# An antibody Fv against a Sphingomonadaceae acyl carrier protein

The serine of the Asp-Ser-Leu motif, where acyl carrier proteins typically carry their phosphopantetheine arm, sits within this target's acidic binding site.

Target: MTPADRTRRILREHLGVDAEQLTDDAHLADDLGADSLDPVELALAVEDEFSITVTDDETAACTTVGDWIKLVEGRVG

Starting Fv: VH: EVQLVESGGGLVQPGGSLRLSCAASGFTSRFGLMHWVRQAPGKGLEWVASIFAKIPMTYYADSVKGRFTISADTSKNTAYLQMNSLRAEDTAVYYCARSAGRRGFEYWGQGTLVTVSS VL: DIQMTQSPSSLSASVGDRVTITCRASQSINNGLAWYQQKPGKAPKLLIYSASKLASGVPSRFSGSRSGTDFTLTISSLQPEDFATYYCQQRYNGVFTFGQGTKVEIK

Predicted starting complex, target first:
Amino acid sequence: MTPADRTRRILREHLGVDAEQLTDDAHLADDLGADSLDPVELALAVEDEFSITVTDDETAACTTVGDWIKLVEGRVG
Amino acid sequence: EVQLVESGGGLVQPGGSLRLSCAASGFTSRFGLMHWVRQAPGKGLEWVASIFAKIPMTYYADSVKGRFTISADTSKNTAYLQMNSLRAEDTAVYYCARSAGRRGFEYWGQGTLVTVSS
Amino acid sequence: DIQMTQSPSSLSASVGDRVTITCRASQSINNGLAWYQQKPGKAPKLLIYSASKLASGVPSRFSGSRSGTDFTLTISSLQPEDFATYYCQQRYNGVFTFGQGTKVEIK
Repeated sequence: MTPADRTRRILREHLGVDAEQLTDDAHLADDLGADSLDPVELALAVEDEFSITVTDDETAACTTVGDWIKLVEGRVG
Repeated sequence: EVQLVESGGGLVQPGGSLRLSCAASGFTSRFGLMHWVRQAPGKGLEWVASIFAKIPMTYYADSVKGRFTISADTSKNTAYLQMNSLRAEDTAVYYCARSAGRRGFEYWGQGTLVTVSS
Repeated sequence: DIQMTQSPSSLSASVGDRVTITCRASQSINNGLAWYQQKPGKAPKLLIYSASKLASGVPSRFSGSRSGTDFTLTISSLQPEDFATYYCQQRYNGVFTFGQGTKVEIK
């Protein structure tokens, strides 16, 4: 599985949404219903899956599905 | 697999203190939450507190704010509930539970009884 | 705080009946709703998460649905082992409120 596919799986499972909703431009809060706890949990799930560190500032900057995929792709090569 | 075992329940007088522990085995992820849920005899479930251990972030039901403190020791894979200023209405079986994201409380311990009576 | 109104508080039913239990949230919680089954002397067991997704190992006669802030647990054909108390639970912004429960009893 590609890093993008693994990232979409994390997002799908965590947010409890269908795979079709996970377009790159989908906004986590506005389109997928994320609350204030979801970004924190997502950051840790991504850190554990990819063995990377995600800062609080980086977490706050990831407002879309595409933002998370871009973050991960930039860290795994 | 995750297993959760609570301990520390017992009989305590009103105004007293008690500390509950929840030992997790197979607890390897930092992306989940640990929870305490209580159930008074013959009553429904009441969420008490939750902790997201890495940061940490803690959350409390209004009924226990200021009296109870949830904490965790990740080196021991253990969550704690420090209960102070106990009241008769705190009498309940206390369950430990774990969730990840919106998947609900997938794992539960067996419960430990706390009885607050004079 | 988000209030969860679970109804009915109890019901009597026969084996084979279709059973419906509802929870209403006082404001939007999106899909942040789970259903649990509890038998006397036992810890609760997760049935449904994210409003409609079936937990591992749960029989397909259990289903969940959402319409706005109204959530429904349905047991399509009640079995002897389904006599229990059922709870909904919301998760939103770090609050994890349970409904008051519905006791399903043999008629």

Structures were modeled, and every verdict on binding is a prediction drawn from the modeled interface, not a measurement. Numbering is sequential along each chain. Binder residues are marked VH or VL, and unmarked residues are the target's. Each design was built on, and compared with, the best so far: the working design.

## 1. VH 32 and VL 93

Changing VH glycine 32 to isoleucine and VL asparagine 93 to phenylalanine was predicted to diminish binding. In CDR-L3, hydrogen bonds to Asp35 and Ser36 gave way to simple packing, probably a poor trade on a polar loop. VH Ile32 found no lasting contact. The starting design stayed.

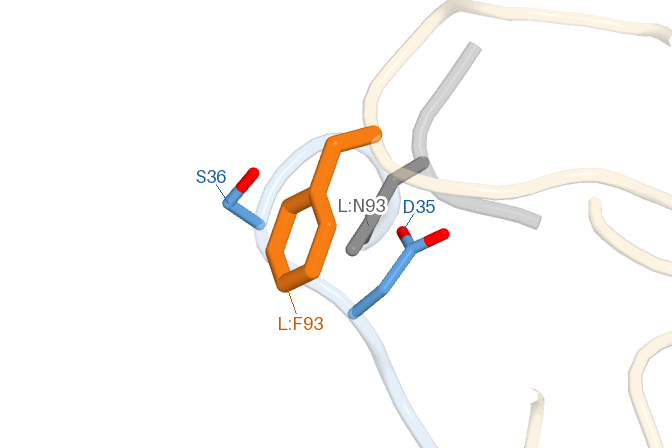
VL asparagine 93 to phenylalanine by Asp35 and Ser36, with the old side chain gray, the new orange and target residues blue. Throughout, dashed lines are the polar contacts of just the one model drawn; the text counts only contacts that most of the models share.

## 2. VH 31 and VL 92

VH phenylalanine 31 to tyrosine, with VL tyrosine 92 to leucine, was computed to be favorable. The CDR-H1 ring still lay against Leu44 and Ala45, and VL 92 still only grazed Asp35. New packing elsewhere, including VH Arg103 on Glu13, may have helped. Both edits entered the working design.

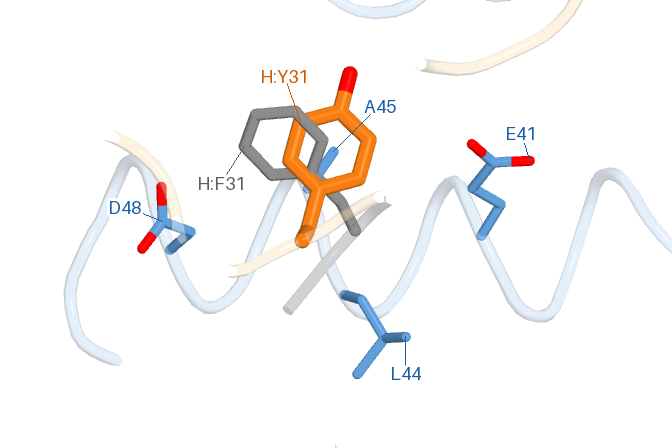
VH phenylalanine 31 to tyrosine near Glu41, Leu44, Ala45 and Asp48.

## 3. VH 31

VH tyrosine 31 to glycine left predicted binding essentially unchanged. Packing on Leu44 and Ala45 disappeared, so the ring apparently contributed little overall. The working design kept tyrosine.

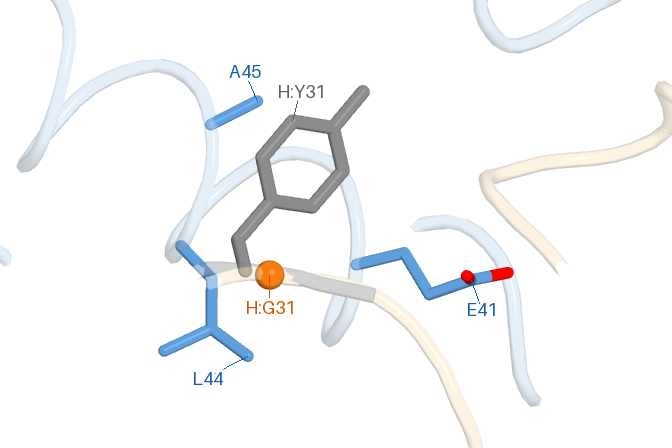
VH tyrosine 31 to glycine near Glu41, Leu44 and Ala45.

## 4. VH 33 and VL 91

Together, VH leucine 33 to isoleucine and VL arginine 91 to glycine were predicted to diminish binding sharply. VH Leu33 had touched Glu41, while the CDR-L3 arginine had covered Leu37 and formed salt bridges with Asp35, Asp38 and Glu41. Losing that charge was the likelier cause, but the complex could not be modeled reliably. Neither edit was kept.

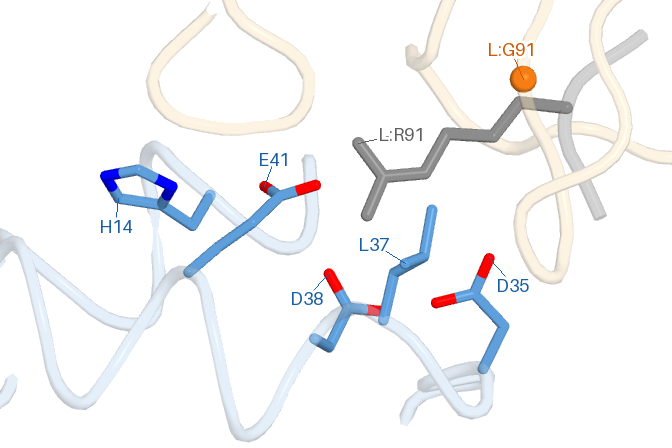
VL arginine 91 to glycine near His14, Asp35, Leu37, Asp38 and Glu41.

## 5. VH 31 and VH 57

VH tyrosine 31 to phenylalanine plus VH methionine 57 to glutamate was computed to be unfavorable, and both were dropped. Neither new residue held a contact. Since VH 31 had tolerated glycine, suspicion fell on the CDR-H2 glutamate, which replaced nonpolar packing on Val40 with a negative charge near an acidic helix.

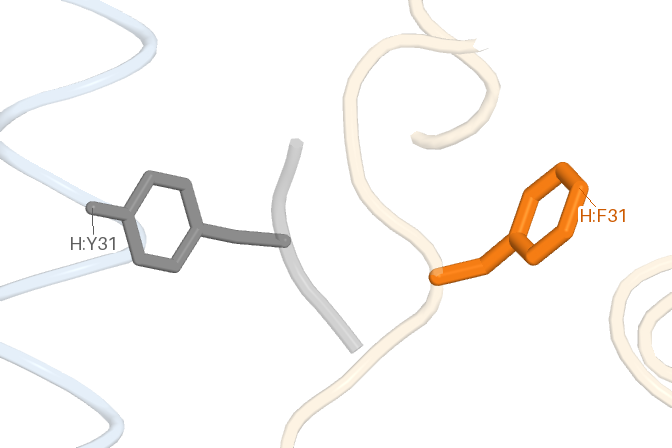
VH tyrosine 31 to phenylalanine, with the old binder laid onto the new pose and no target residue close enough to draw.

## 6. VH 56 and VH 102

Changing VH proline 56 to serine and VH arginine 102 to lysine was predicted to boost binding. VH 56 had no stable contact either way. In CDR-H3, lysine retained the backbone hydrogen bond with His14 and packing on Leu15, but traded salt bridges with Asp35 and Asp38 for a hydrogen bond to the Gly33 backbone. These contacts did not clearly explain the gain. Both edits were carried forward.

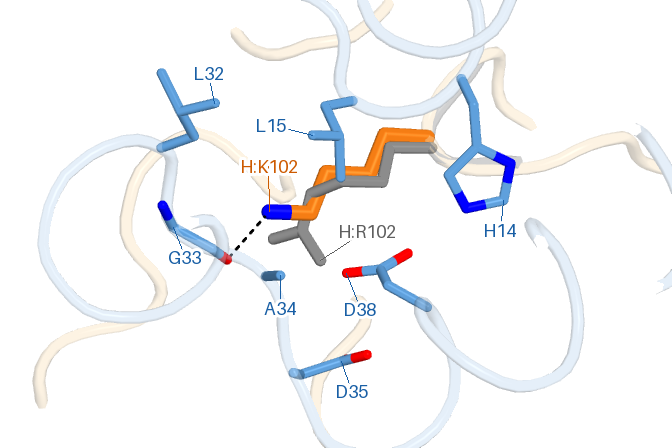
VH arginine 102 to lysine among His14, Leu15, Gly33, Asp35 and Asp38.

## 7. VH 55 and VL 91

VH isoleucine 55 to leucine, with VL arginine 91 to tyrosine, was computed to be strongly unfavorable. VH 55 shifted from Leu44 to Val40. The neutral tyrosine merely brushed Asp35, and although VH Lys102 picked up Asp35 and Asp38, it apparently could not replace the arginine. The working design stood.

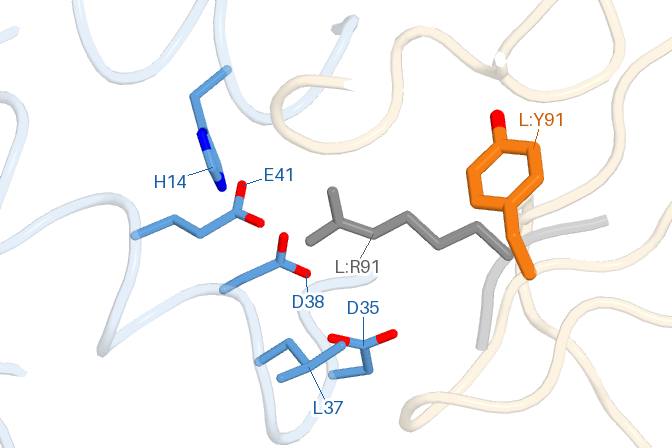
VL arginine 91 to tyrosine near Asp35, Leu37, Asp38 and Glu41.

## 8. VL 94

On its own, VL glycine 94 to valine was predicted to diminish binding greatly. Valine packed against Leu37, which glycine had only skimmed, but backbone hydrogen bonds from VH Lys102 to Gly33 and VL Asn31 to Leu15 were lost. CDR-L3 may have needed glycine's small size or backbone freedom, and glycine stayed.

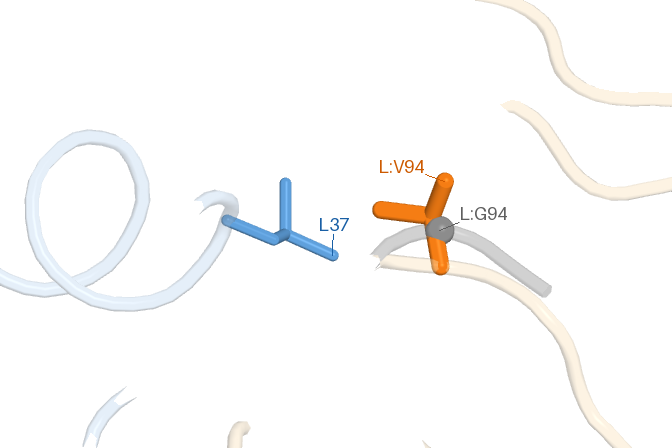
VL glycine 94 to valine beside Leu37.

## 9. VL 93 and VL 94

VL asparagine 93 to lysine and VL glycine 94 to proline were jointly computed to be highly unfavorable. The hydrogen bonds to Asp35 and Ser36 vanished, lysine formed no salt bridge, and proline lost touch with Leu37. Its rigid ring may have distorted the loop. Both edits were discarded.

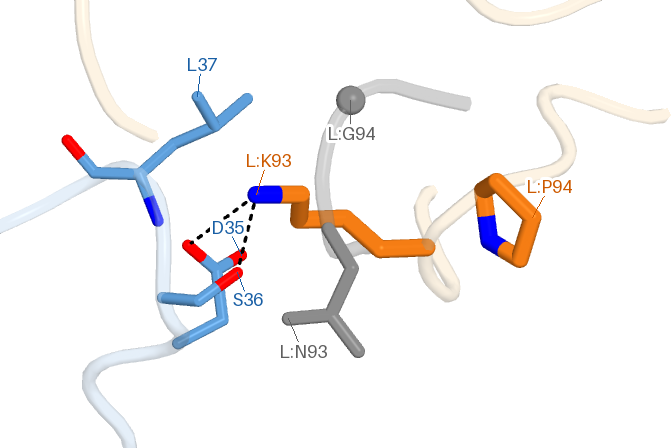
VL asparagine 93 to lysine and glycine 94 to proline near Asp35, Ser36 and Leu37.

## 10. VH 100 and VL 91

A large drop in binding was predicted for VH alanine 100 to arginine with VL arginine 91 to tryptophan. The new CDR-H3 arginine, like alanine, hardly reached Glu41, while tryptophan gave up the salt bridges of VL 91. Placement of the charge seemed to matter more than its presence. Neither edit advanced.

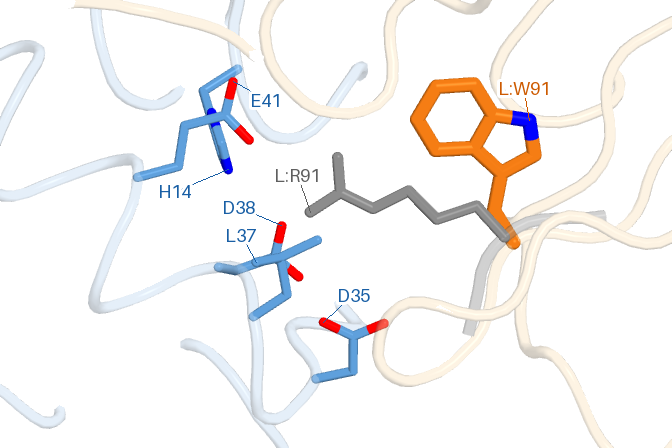
VL arginine 91 to tryptophan near Asp35, Leu37, Asp38 and Glu41.

## 11. VL 30 and VL 31

VL asparagine 30 to lysine and VL asparagine 31 to valine were computed to be very unfavorable as a pair. In CDR-L1, lysine stayed on Gly33 and added a hydrogen bond to the Ala34 backbone. Valine's nonpolar side chain could not continue asparagine's bonding to the backbone around Leu15, probably the greater effect. Both asparagines remained.

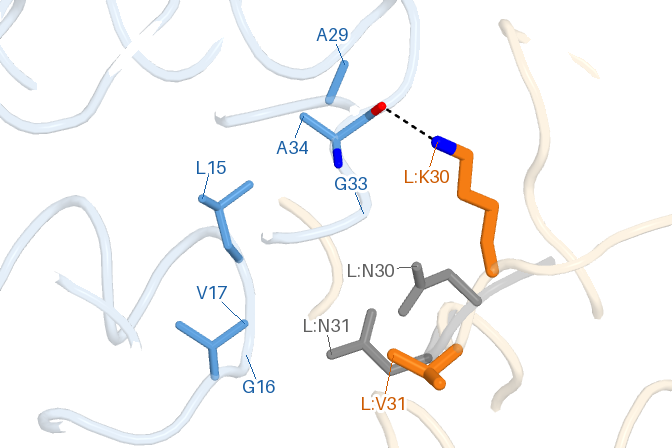
VL asparagine 30 to lysine and asparagine 31 to valine near Leu15, Gly16, Gly33 and Ala34.

## 12. VL 50

VL serine 50 to isoleucine was predicted to diminish binding. This CDR-L2 position still rested on Gly16, but VL Asn30 lost Gly33, VL Asn31 lost Leu15, and VH Arg103 lost Glu13. The added bulk may have pushed the target away. Serine was retained.

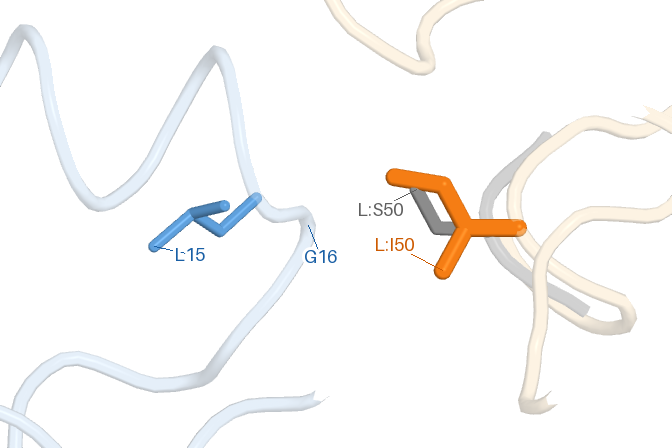
VL serine 50 to isoleucine beside Leu15 and Gly16.

## 13. VH 99 and VH 102

Combining VH serine 99 to arginine with VH lysine 102 to glutamine was computed to be markedly unfavorable. Arginine reached His14 and formed a salt bridge with Glu41, which serine had scarcely met. However, glutamine held none of lysine's contacts, and VH Gly101 lost its backbone hydrogen bond to Glu41, suggesting a displaced CDR-H3. The pair was set aside.

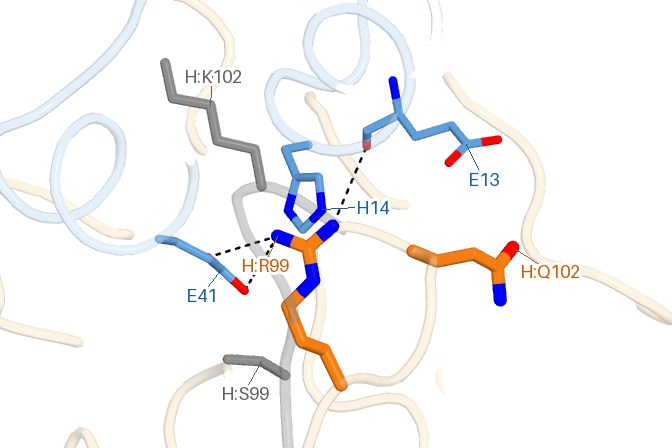
VH serine 99 to arginine and lysine 102 to glutamine near Glu13, His14 and Glu41, with the old binder laid onto the new pose.

## 14. VH 52

VH phenylalanine 52 to leucine was predicted to boost binding. The CDR-H2 ring had touched Leu37, Val40 and Glu41, whereas leucine lay against Glu41 and Leu44. VH Leu33 regained Glu41 and VH Met57 regained Val40, so the smaller side chain may have let its neighbors settle onto the helix. This became the working design.

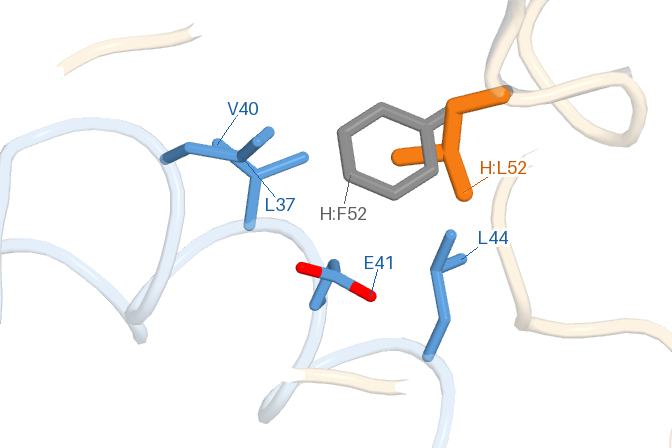
VH phenylalanine 52 to leucine near Leu37, Val40, Glu41 and Leu44.

## 15. VH 102 and VL 31

VH lysine 102 to leucine, with VL asparagine 31 to histidine, was computed to be unfavorable. Histidine preserved the hydrogen bond to the Leu15 backbone. Leucine kept the His14 and Leu15 contacts but lacked lysine's charge and its bond to Gly33, a plausible cost. Neither edit was adopted.

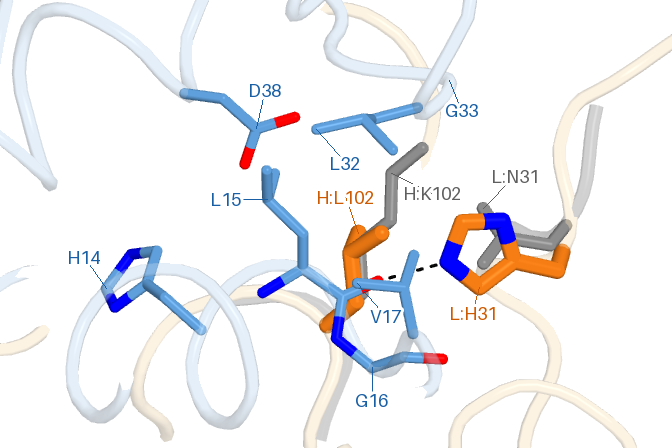
VH lysine 102 to leucine and VL asparagine 31 to histidine near His14, Leu15, Gly16 and Gly33.

## The resulting Fv

Design 14 was the best overall, with a confidently modeled interface and far better predicted binding than the start. It carried VH Tyr31, Leu52, Ser56 and Lys102, and VL Leu92.

Final Fv: VH: EVQLVESGGGLVQPGGSLRLSCAASGFTSRYGLMHWVRQAPGKGLEWVASILAKISMTYYADSVKGRFTISADTSKNTAYLQMNSLRAEDTAVYYCARSAGKRGFEYWGQGTLVTVSS VL: DIQMTQSPSSLSASVGDRVTITCRASQSINNGLAWYQQKPGKAPKLLIYSASKLASGVPSRFSGSRSGTDFTLTISSLQPEDFATYYCQQRLNGVFTFGQGTKVEIK

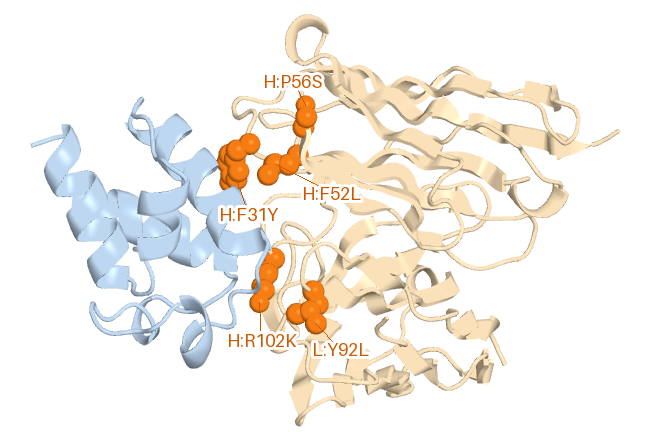
The final complex, with the target pale blue, the binder pale orange and side chains that differ from the start as orange spheres.

## What this target wants

The predictions favored well-placed positive charges: arginine at VL 91 facing Asp35, Asp38 and Glu41, and lysine at VH 102 by His14, Leu15 and Gly33. They also favored hydrogen-bonding asparagines at VL 93, for Asp35 and Ser36, and VL 31, for Leu15. These preferences came from paired edits and remain inferences.

Single edits gave firmer guidance, favoring glycine at VL 94, a small serine at VL 50 and leucine over phenylalanine at VH 52, while VH 31 was forgiving. Along the helix, VH Met57 and Tyr59 supplied packing on Val40 and Leu37, and VH Lys54 paired with Glu47.

The predictions argued against bulk at VL 50 or 94, probably against an acid near Val40, and against adding charge or packing at the expense of existing salt bridges and hydrogen bonds.